Scientist: The target is a polymerase nucleotidyl transferase domain-containing protein, possibly just one domain of it: MGEQASHLLFETNSDICLNVSSNHFVATLPPPPQGDLYQCAIFLHEELNKAQVPYYFCGGFACINVGMTARTTSDIDIAVPNHHGYNTLLGILSQPPFIQDSTGTLPKDSYYFYVESKDNFVEVDGIIAGFMAFPSIDDATIVQVGKPPGMQLNFLEPAGLLRLKLSGWANQTRRTGPKRAGDMSDITSIRDLLISNEVKMDLKGLKSDMANGLRDWVREFKDLQKWQMLDKNFKG

The starting nanobody, numbered sequentially, is: EVQLVESGGGLVQAGGSLRLFCAASGFLSSDTYGAWLRQAPGKRREWVALINPGGNTQYADSVKDRFTISRDNAKNTVSLQMNSLKPEDTAIYFCARFKIKKKVLWGQGTQVTVSS

The predicted pose of the binder on its target:
């Protein structure tokens, strides 16, 4: 079987070959960034913990922090467990220091966090975990950023972020719109991070939109061989 | 170049009221926010009230139903009516005016002291 190299990475055990145990991917994390996004994330962490609402960061903010994407973002995406958790999050976002903006053209309000030390605004978007492609809190594998015993922020792990980005790539409006460049950077960086850490991923078994997104990606960029480094059984 | 000047601070007994005023030295467009923040000794500056360009308001839980923020666009002012004052409301109160994603303008602050 052409899996000998990947099998040797895992000491000849099938569980090891998948490298998907609940704690198998713990990134060696840089010190917390000294920026406006991190100040907002710390505030959200503290408020959600007080309310006993579990969460994970995802989207571009997470891709930068745990996916090593070399780009910037101005937004934080945060997933919470259910409608009760979401209403709790909205309660936090509807009070100072958050600024609720009802004047936009969107069907929902926008929420901003003001970072006084940077004189800058961070937009926050809440997501219900378990909805669409976002894993439930119970199903998500979480990477914590920060050093014990200090504060540790909860992020969706890189393979989970890649699945979300591939699901988004299936959306033709999104991949041809203003999000295209960021999504390309995130997918490339996370894939290459997983390859460089010899992490394997079940690409053959991806669900509908994730599978469609990967197929559309490989069709456009002609890079099947790189993806086969994550899953040698993936055929395109 | 536009400066904000707070006034109306002072000493008041618990249960009393004060009204703070924030005046701008120059033009501020009607699409600006108004806000009041406070800083108690040894604490970080905290937001207590906001008013958006349309007149909608947001309040910290600690002051909700006791404080009222208002604006007068003709006079280019933002006010904070503070009722049922408590000793824990003692702080330097700062006015802020801003547009989303633009530089925030700050006042120099006015002292409010609530004695028991």
């Amino acid at each position: 079987m052409g899996e000998q190299a990947s099998h040797l990475l895992f000491e000849t055990n099938s569980d090891i070959c998948l490298n998907v145990s609940s704690n198998h991917f713990v990134a060696t994390l840089p010190p917390p960034p000294q920026g406006d996004l991190y100040q907002c994330a710390i505030f959200l962490h503290e408020e959600l913990n007080k309310a006993q609402v579990p969460y994970y960061f995802c989207g571009g903010f997470a891709c930068i922090n745990v996916g090593m994407t070399a780009r910037t973002t101005s937004d934080i995406d945060i997933a919470v467990p259910n409608h009760h958790g979401y209403n709790t999050l909205l309660g936090i976002l509807s009070q100072p220091p958050f600024i609720q903006d009802s004047t936009g053209t969107l069907p929902k309000d926008s929420y901003y966090f003001y970072v006084e030390s940077k004189d800058n605004f961070v937009e926050v978007d809440g997501i219900i975990a378990g909805f669409m492609a976002f894993p439930s809190i119970d199903d998500a594998t979480i990477v914590q950023v920060g050093k014990p015993p200090g504060m540790q922020l909860n992020f969706l792990e890189p393979a989970g972020l890649l699945r979300l980005k591939l699901s988004g790539w299936a959306n033709q409006t999104r991949r041809t719109g203003p999000k295209r460049a960021g999504d390309m950077s995130d997918i490339t960086s996370i894939r290459d991070l997983l390859i460089s850490n010899e992490v394997k991923m079940d690409l053959k078994g991806l669900k509908s939109d994730m599978a469609n997104g990967l197929r559309d990606w490989v069709r456009e960029f002609k890079d099947l061989q790189k993806w086969q480094m994550l899953d040698k059984n993936f055929k395109g | 170049e536009v400066q904000l000047v707070e006034s109306g601070g002072g000493l008041v007994q618990a249960g009393g009221s004060l009204r703070l005023f924030c005046a701008a030295s120059g033009f501020l467009s009607s699409d600006t926010y108004g806000a009041w923040l406070r800083q108690a000794p040894g604490k970080r500056r905290e937001w207590v009230a906001l008013i958006n360009p349309g007149g909608n308001t947001q309040y910290a839980d600690s002051v909700k139903d006791r404080f009222t923020i208002s604006r007068d666009n003709a006079k280019n002012t933002v006010s904070l009516q503070m009722n049922s004052l408590k000793p824990e409301d003692t702080a330097i109160y700062f006015c802020a005016r801003f547009k989303i994603k633009k530089k925030v303008l700050w006042g120099q602050g006015t002292q409010v002291t609530v004695s028991s």

Colleague: Every structure and binding outcome here is predicted rather than measured.

Scientist: Tell me plainly whether the nanobody substitutions N52Q and Y59D help or harm binding.

Colleague: They help, by prediction, and both carry forward. In CDR2, N52 only grazes target T103, whereas the longer glutamine hydrogen-bonds to the target's Q100 backbone and to S102, backbone included. Position 59 stays marginal, so the extra reach at 52 is the likelier cause.

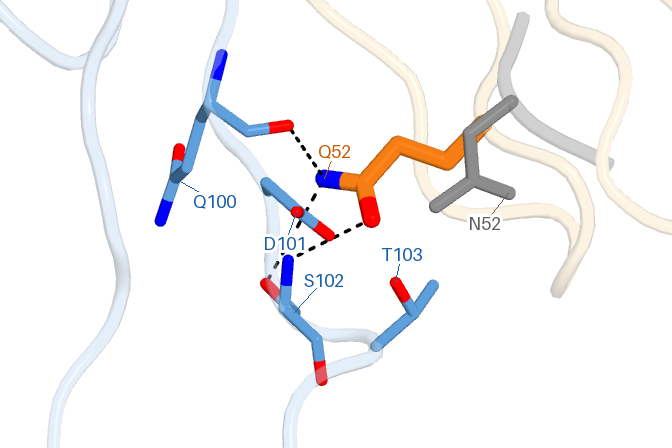
N52Q beside target Q100, D101, S102 and T103, with the old side chain gray, the new orange and the target blue. These views use one predicted model apiece and draw its polar contacts as dashes; a bond that most other predictions lack is treated as absent in the text.

Scientist: Is binding lost with F98V and K102W, both in CDR3?

Colleague: Yes, predicted binding falls far below the best design so far, with no reliable pose. The nanobody's F98 rests against target I99 and F121, while its K102 only brushes F121. Valine may underfill that hydrophobic patch, though the bulky tryptophan could also interfere.

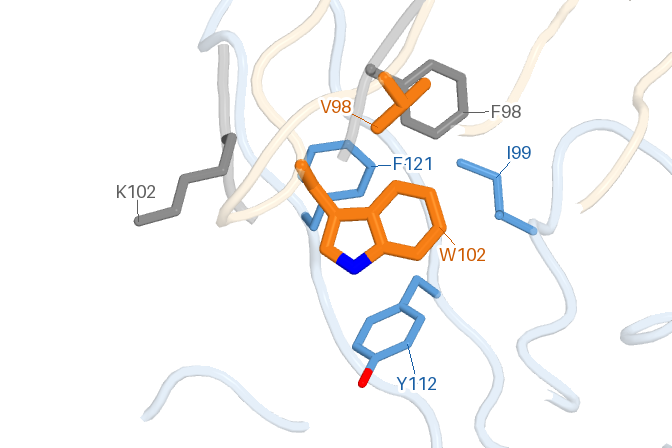
F98V and K102W overlaid on the earlier pose, near target I99, Y112 and F121.

Scientist: Do Y33Q and Q52R make this a better binder?

Colleague: No, a far worse one in the prediction, which cannot place it confidently. Y33, in CDR1, had packed against target I99 and hydrogen-bonded to D101. Arginine may be too long to reproduce Q52's hydrogen bonds, but the two effects aren't separable.

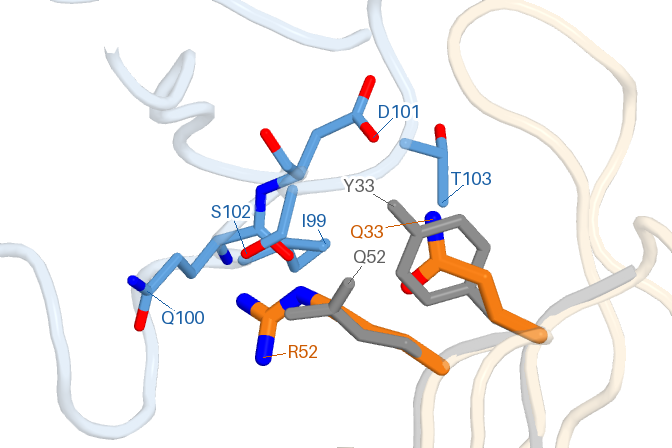
Y33Q and Q52R overlaid on the earlier pose, near target I99 through T103.

Scientist: Comment on whether Y33N and L50I favour or disfavour binding.

Colleague: They favour predicted binding, and this mutant becomes the best design so far. N33 gives up the tyrosine's contacts, so those are dispensable here. In CDR2, L50 had touched only target I99, while I50 meets P96 too. Its branched shape may fit better, outweighing the loss at 33.

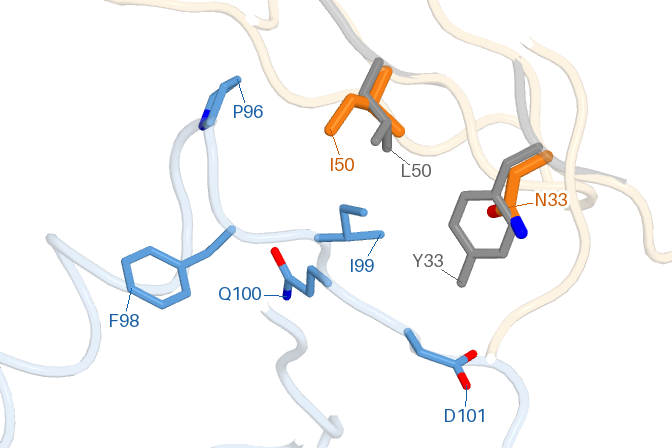
Y33N and L50I near target P96, I99 and D101.

Scientist: Tell me plainly what N56D and I100M do to binding.

Colleague: They harm it in the model, so neither is kept. CDR2 position 56 only skims target S102 either way. In CDR3, methionine retains I100's contacts with target Y112 and F121 and adds I99 and D101. Meanwhile, framework E46 reaches target P96, and framework W47 trades target P97, I99 and Y114 for Q95 and a hydrogen bond to F98's backbone. That rearrangement may cost more than it gains.

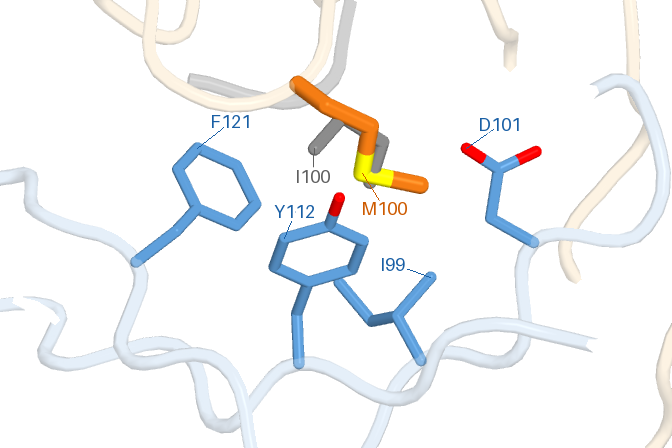
I100M among target I99, D101, Y112 and F121.

Scientist: Is binding lost with Q52N and K101I?

Colleague: Yes, predicted binding declines steeply, and no dependable pose emerges. Shortening Q52 probably sacrifices its hydrogen bonds, and isoleucine replaces a long, charged CDR3 side chain lying against target Y112. The starting design docks with N52, so K101I may well contribute.

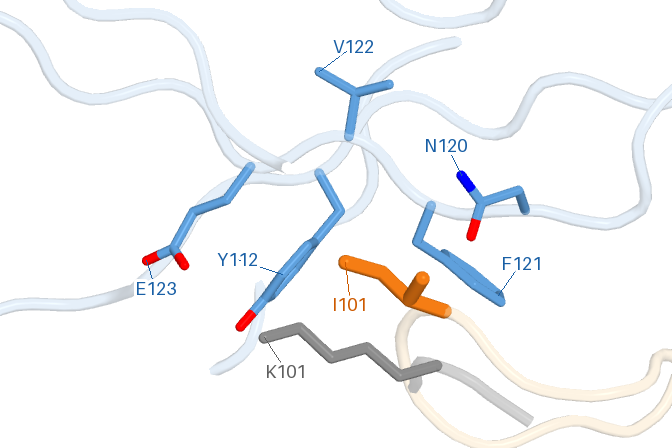
K101I overlaid on the earlier pose, near target Y112, F121 and E123.

Scientist: Do I50L and K102R make it a better binder?

Colleague: No, a far worse one is predicted, with its placement uncertain. I50 had packed against target P96 and I99, and K102 had only grazed D119 and F121. Leucine is tolerated in earlier designs and arginine keeps the charge, so the contacts don't explain so large a drop.

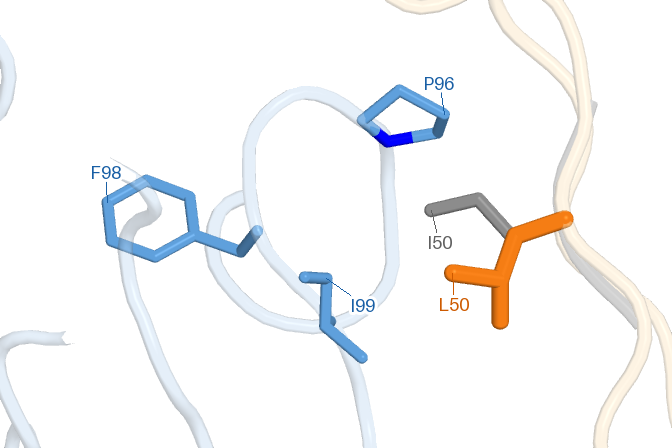
I50L near target P96, F98 and I99.

Scientist: Comment on how Q52T and Q58Y affect binding.

Colleague: They strongly disfavour it in the model, leaving no trustworthy pose. The nanobody's Q58, also in CDR2, hydrogen-bonds to the backbone of target S94, F98 and Q100 and packs against P96, I99 and Q100. A glutamine amide both donates and accepts hydrogen bonds at the end of a flexible arm, which short threonine and rigid tyrosine probably cannot imitate.

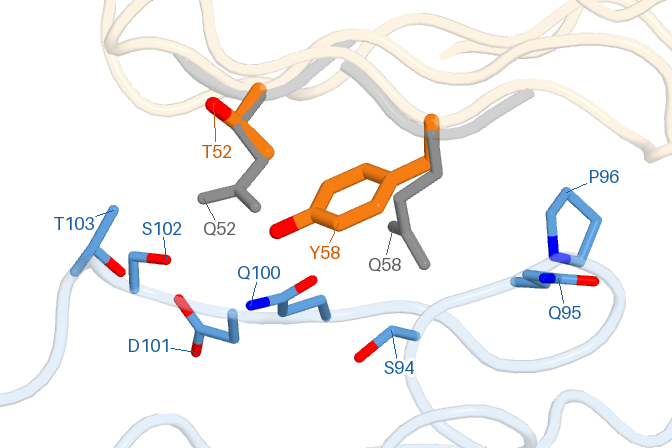
Q52T and Q58Y overlaid on the earlier pose, near target S94, P96, Q100 and S102.

Scientist: Tell me plainly whether D59Y and F98V help or harm.

Colleague: They harm predicted binding badly, and the pose is again unresolved. D59 hardly meets target P96, and the starting design tolerates tyrosine there. Both mutants carrying F98V fare this way, suggesting that target I99 and F121 need the large ring, though the substitution never appears alone.

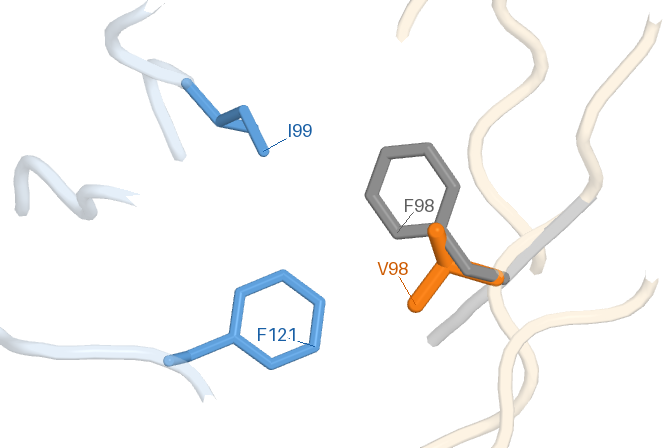
F98V overlaid on the earlier pose, near target I99 and F121.

Scientist: Is binding lost with T32Y and N33F in CDR1?

Colleague: No, the prediction is a gain, making this the best design so far. Neither old residue makes lasting contact with the target, nor does Y32. F33, however, lies against target I99 and D101. That added hydrophobic cover plausibly explains the gain, even as nanobody K101 stops packing against target Y112.

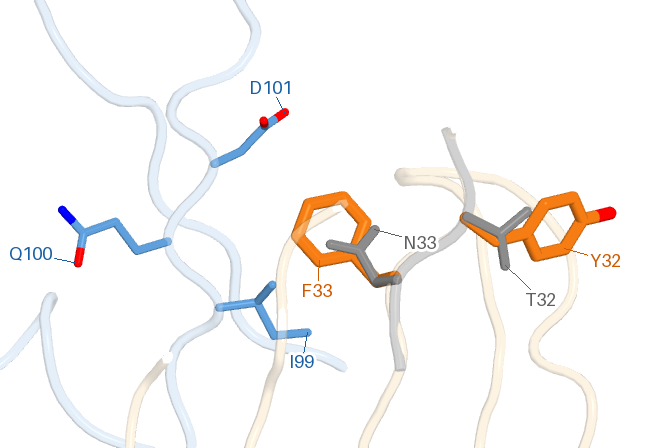
T32Y and N33F near target I99, Q100 and D101.

Scientist: Do Q58K and K99Y make it a better binder?

Colleague: No, a worse one, as modelled. Lysine merely touches target S94, losing all of Q58's backbone hydrogen bonds, perhaps because its amine can only donate. CDR3 position 99 just brushes target F121 before and after, so Q58K is the likelier cause.

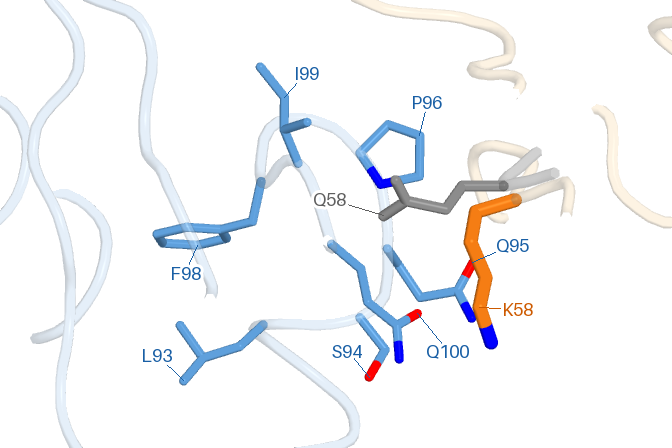
Q58K near target S94, P96, F98 and Q100.

Scientist: Comment on whether D59E and V104H favour binding.

Colleague: They heavily disfavour predicted binding. Position 59 remains peripheral. In CDR3, histidine keeps valine's packing against target Y114 and F121, but the backbone hydrogen bond to D119 disappears. The larger, more polar ring may displace the main chain, and nanobody K101's new contacts with target Y112 and F121 don't compensate.

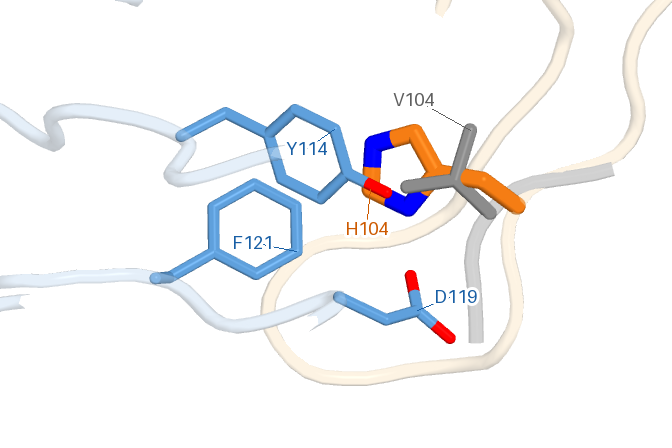
V104H beside target Y114, D119 and F121.

Scientist: Tell me plainly how F33Y and Q58I fare.

Colleague: They do great harm to predicted binding. Y33 keeps target I99 but loses D101. I58 touches Q95 and P96, yet has no amide for hydrogen bonding. Nanobody I50 also loses target I99, and Q52 loses D101 and its bond to S102's backbone. Since Y33 is tolerated earlier, I suspect losing Q58 loosens CDR2.

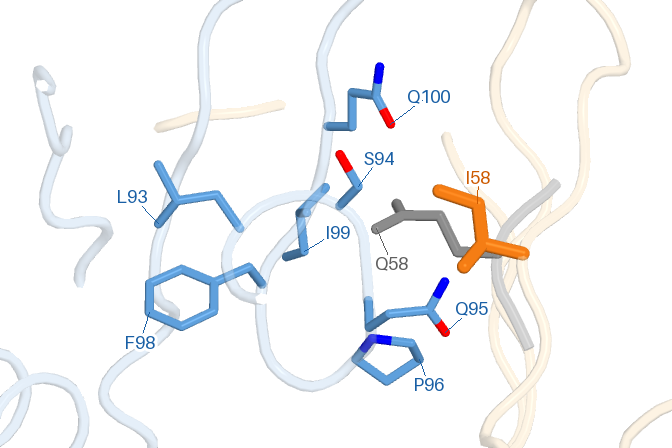
Q58I near target S94, Q95, P96 and Q100.

Scientist: Is binding lost with Q52R and Q58L?

Colleague: Yes, predicted binding drops sharply, without a convincing pose. Both glutamines had gripped the target's backbone between S94 and S102. Leucine's side chain cannot hydrogen-bond and arginine's essentially only donates, so both anchors are probably compromised.

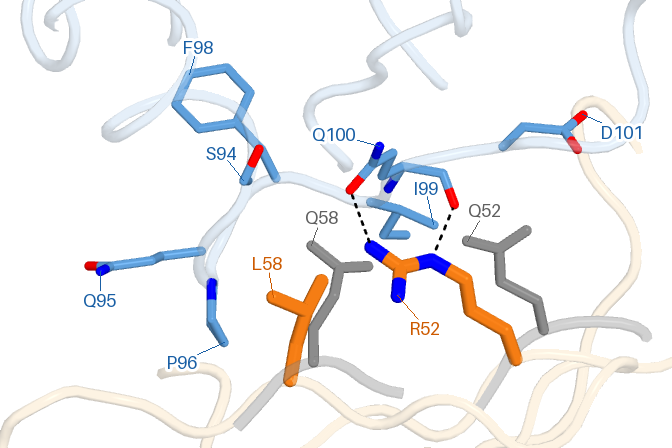
Q52R and Q58L near target S94, F98, Q100 and D101.

Scientist: Which design is best overall?

Colleague: The one carrying T32Y, Y33F, L50I, N52Q and Y59D relative to the start. Its predicted binding is far better, with moderate confidence in the interface. Its sequence is: EVQLVESGGGLVQAGGSLRLFCAASGFLSSDYFGAWLRQAPGKRREWVAIIQPGGNTQDADSVKDRFTISRDNAKNTVSLQMNSLKPEDTAIYFCARFKIKKKVLWGQGTQVTVSS

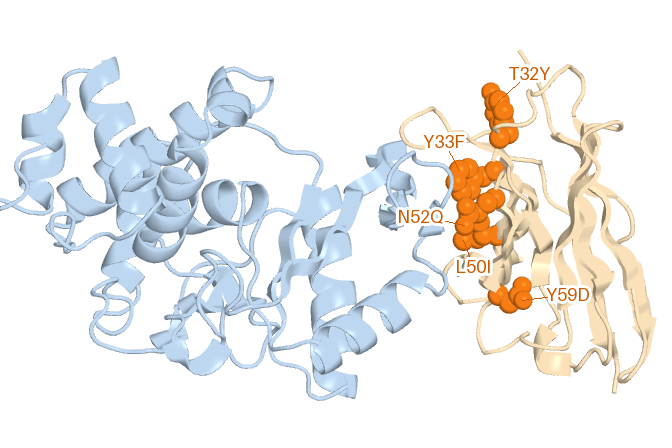
The final complex, with the target pale blue, the nanobody pale orange and side chains differing from the start as orange spheres.

Scientist: What does this target want from a binder?

Colleague: The predictions favour glutamines at nanobody positions 52 and 58, hydrogen-bonding to exposed target backbone between S94 and S102. They also favour hydrophobic cover: nanobody F33, W47, I50 and F98 around target I99, with I100, V104 and W106 along the surface formed by target Y112, Y114 and F121. Compact V104 also bonds through its backbone to target D119. Positive charges complete the modelled interface, with nanobody R45 pairing with target E116, and K101 with E123.

The predictions argue against replacing either glutamine, shrinking the nanobody's F98 or putting histidine at 104, and extra contacts alone, as with M100, are no assurance of improvement. Because the substitutions come in pairs, each single-position preference remains an inference.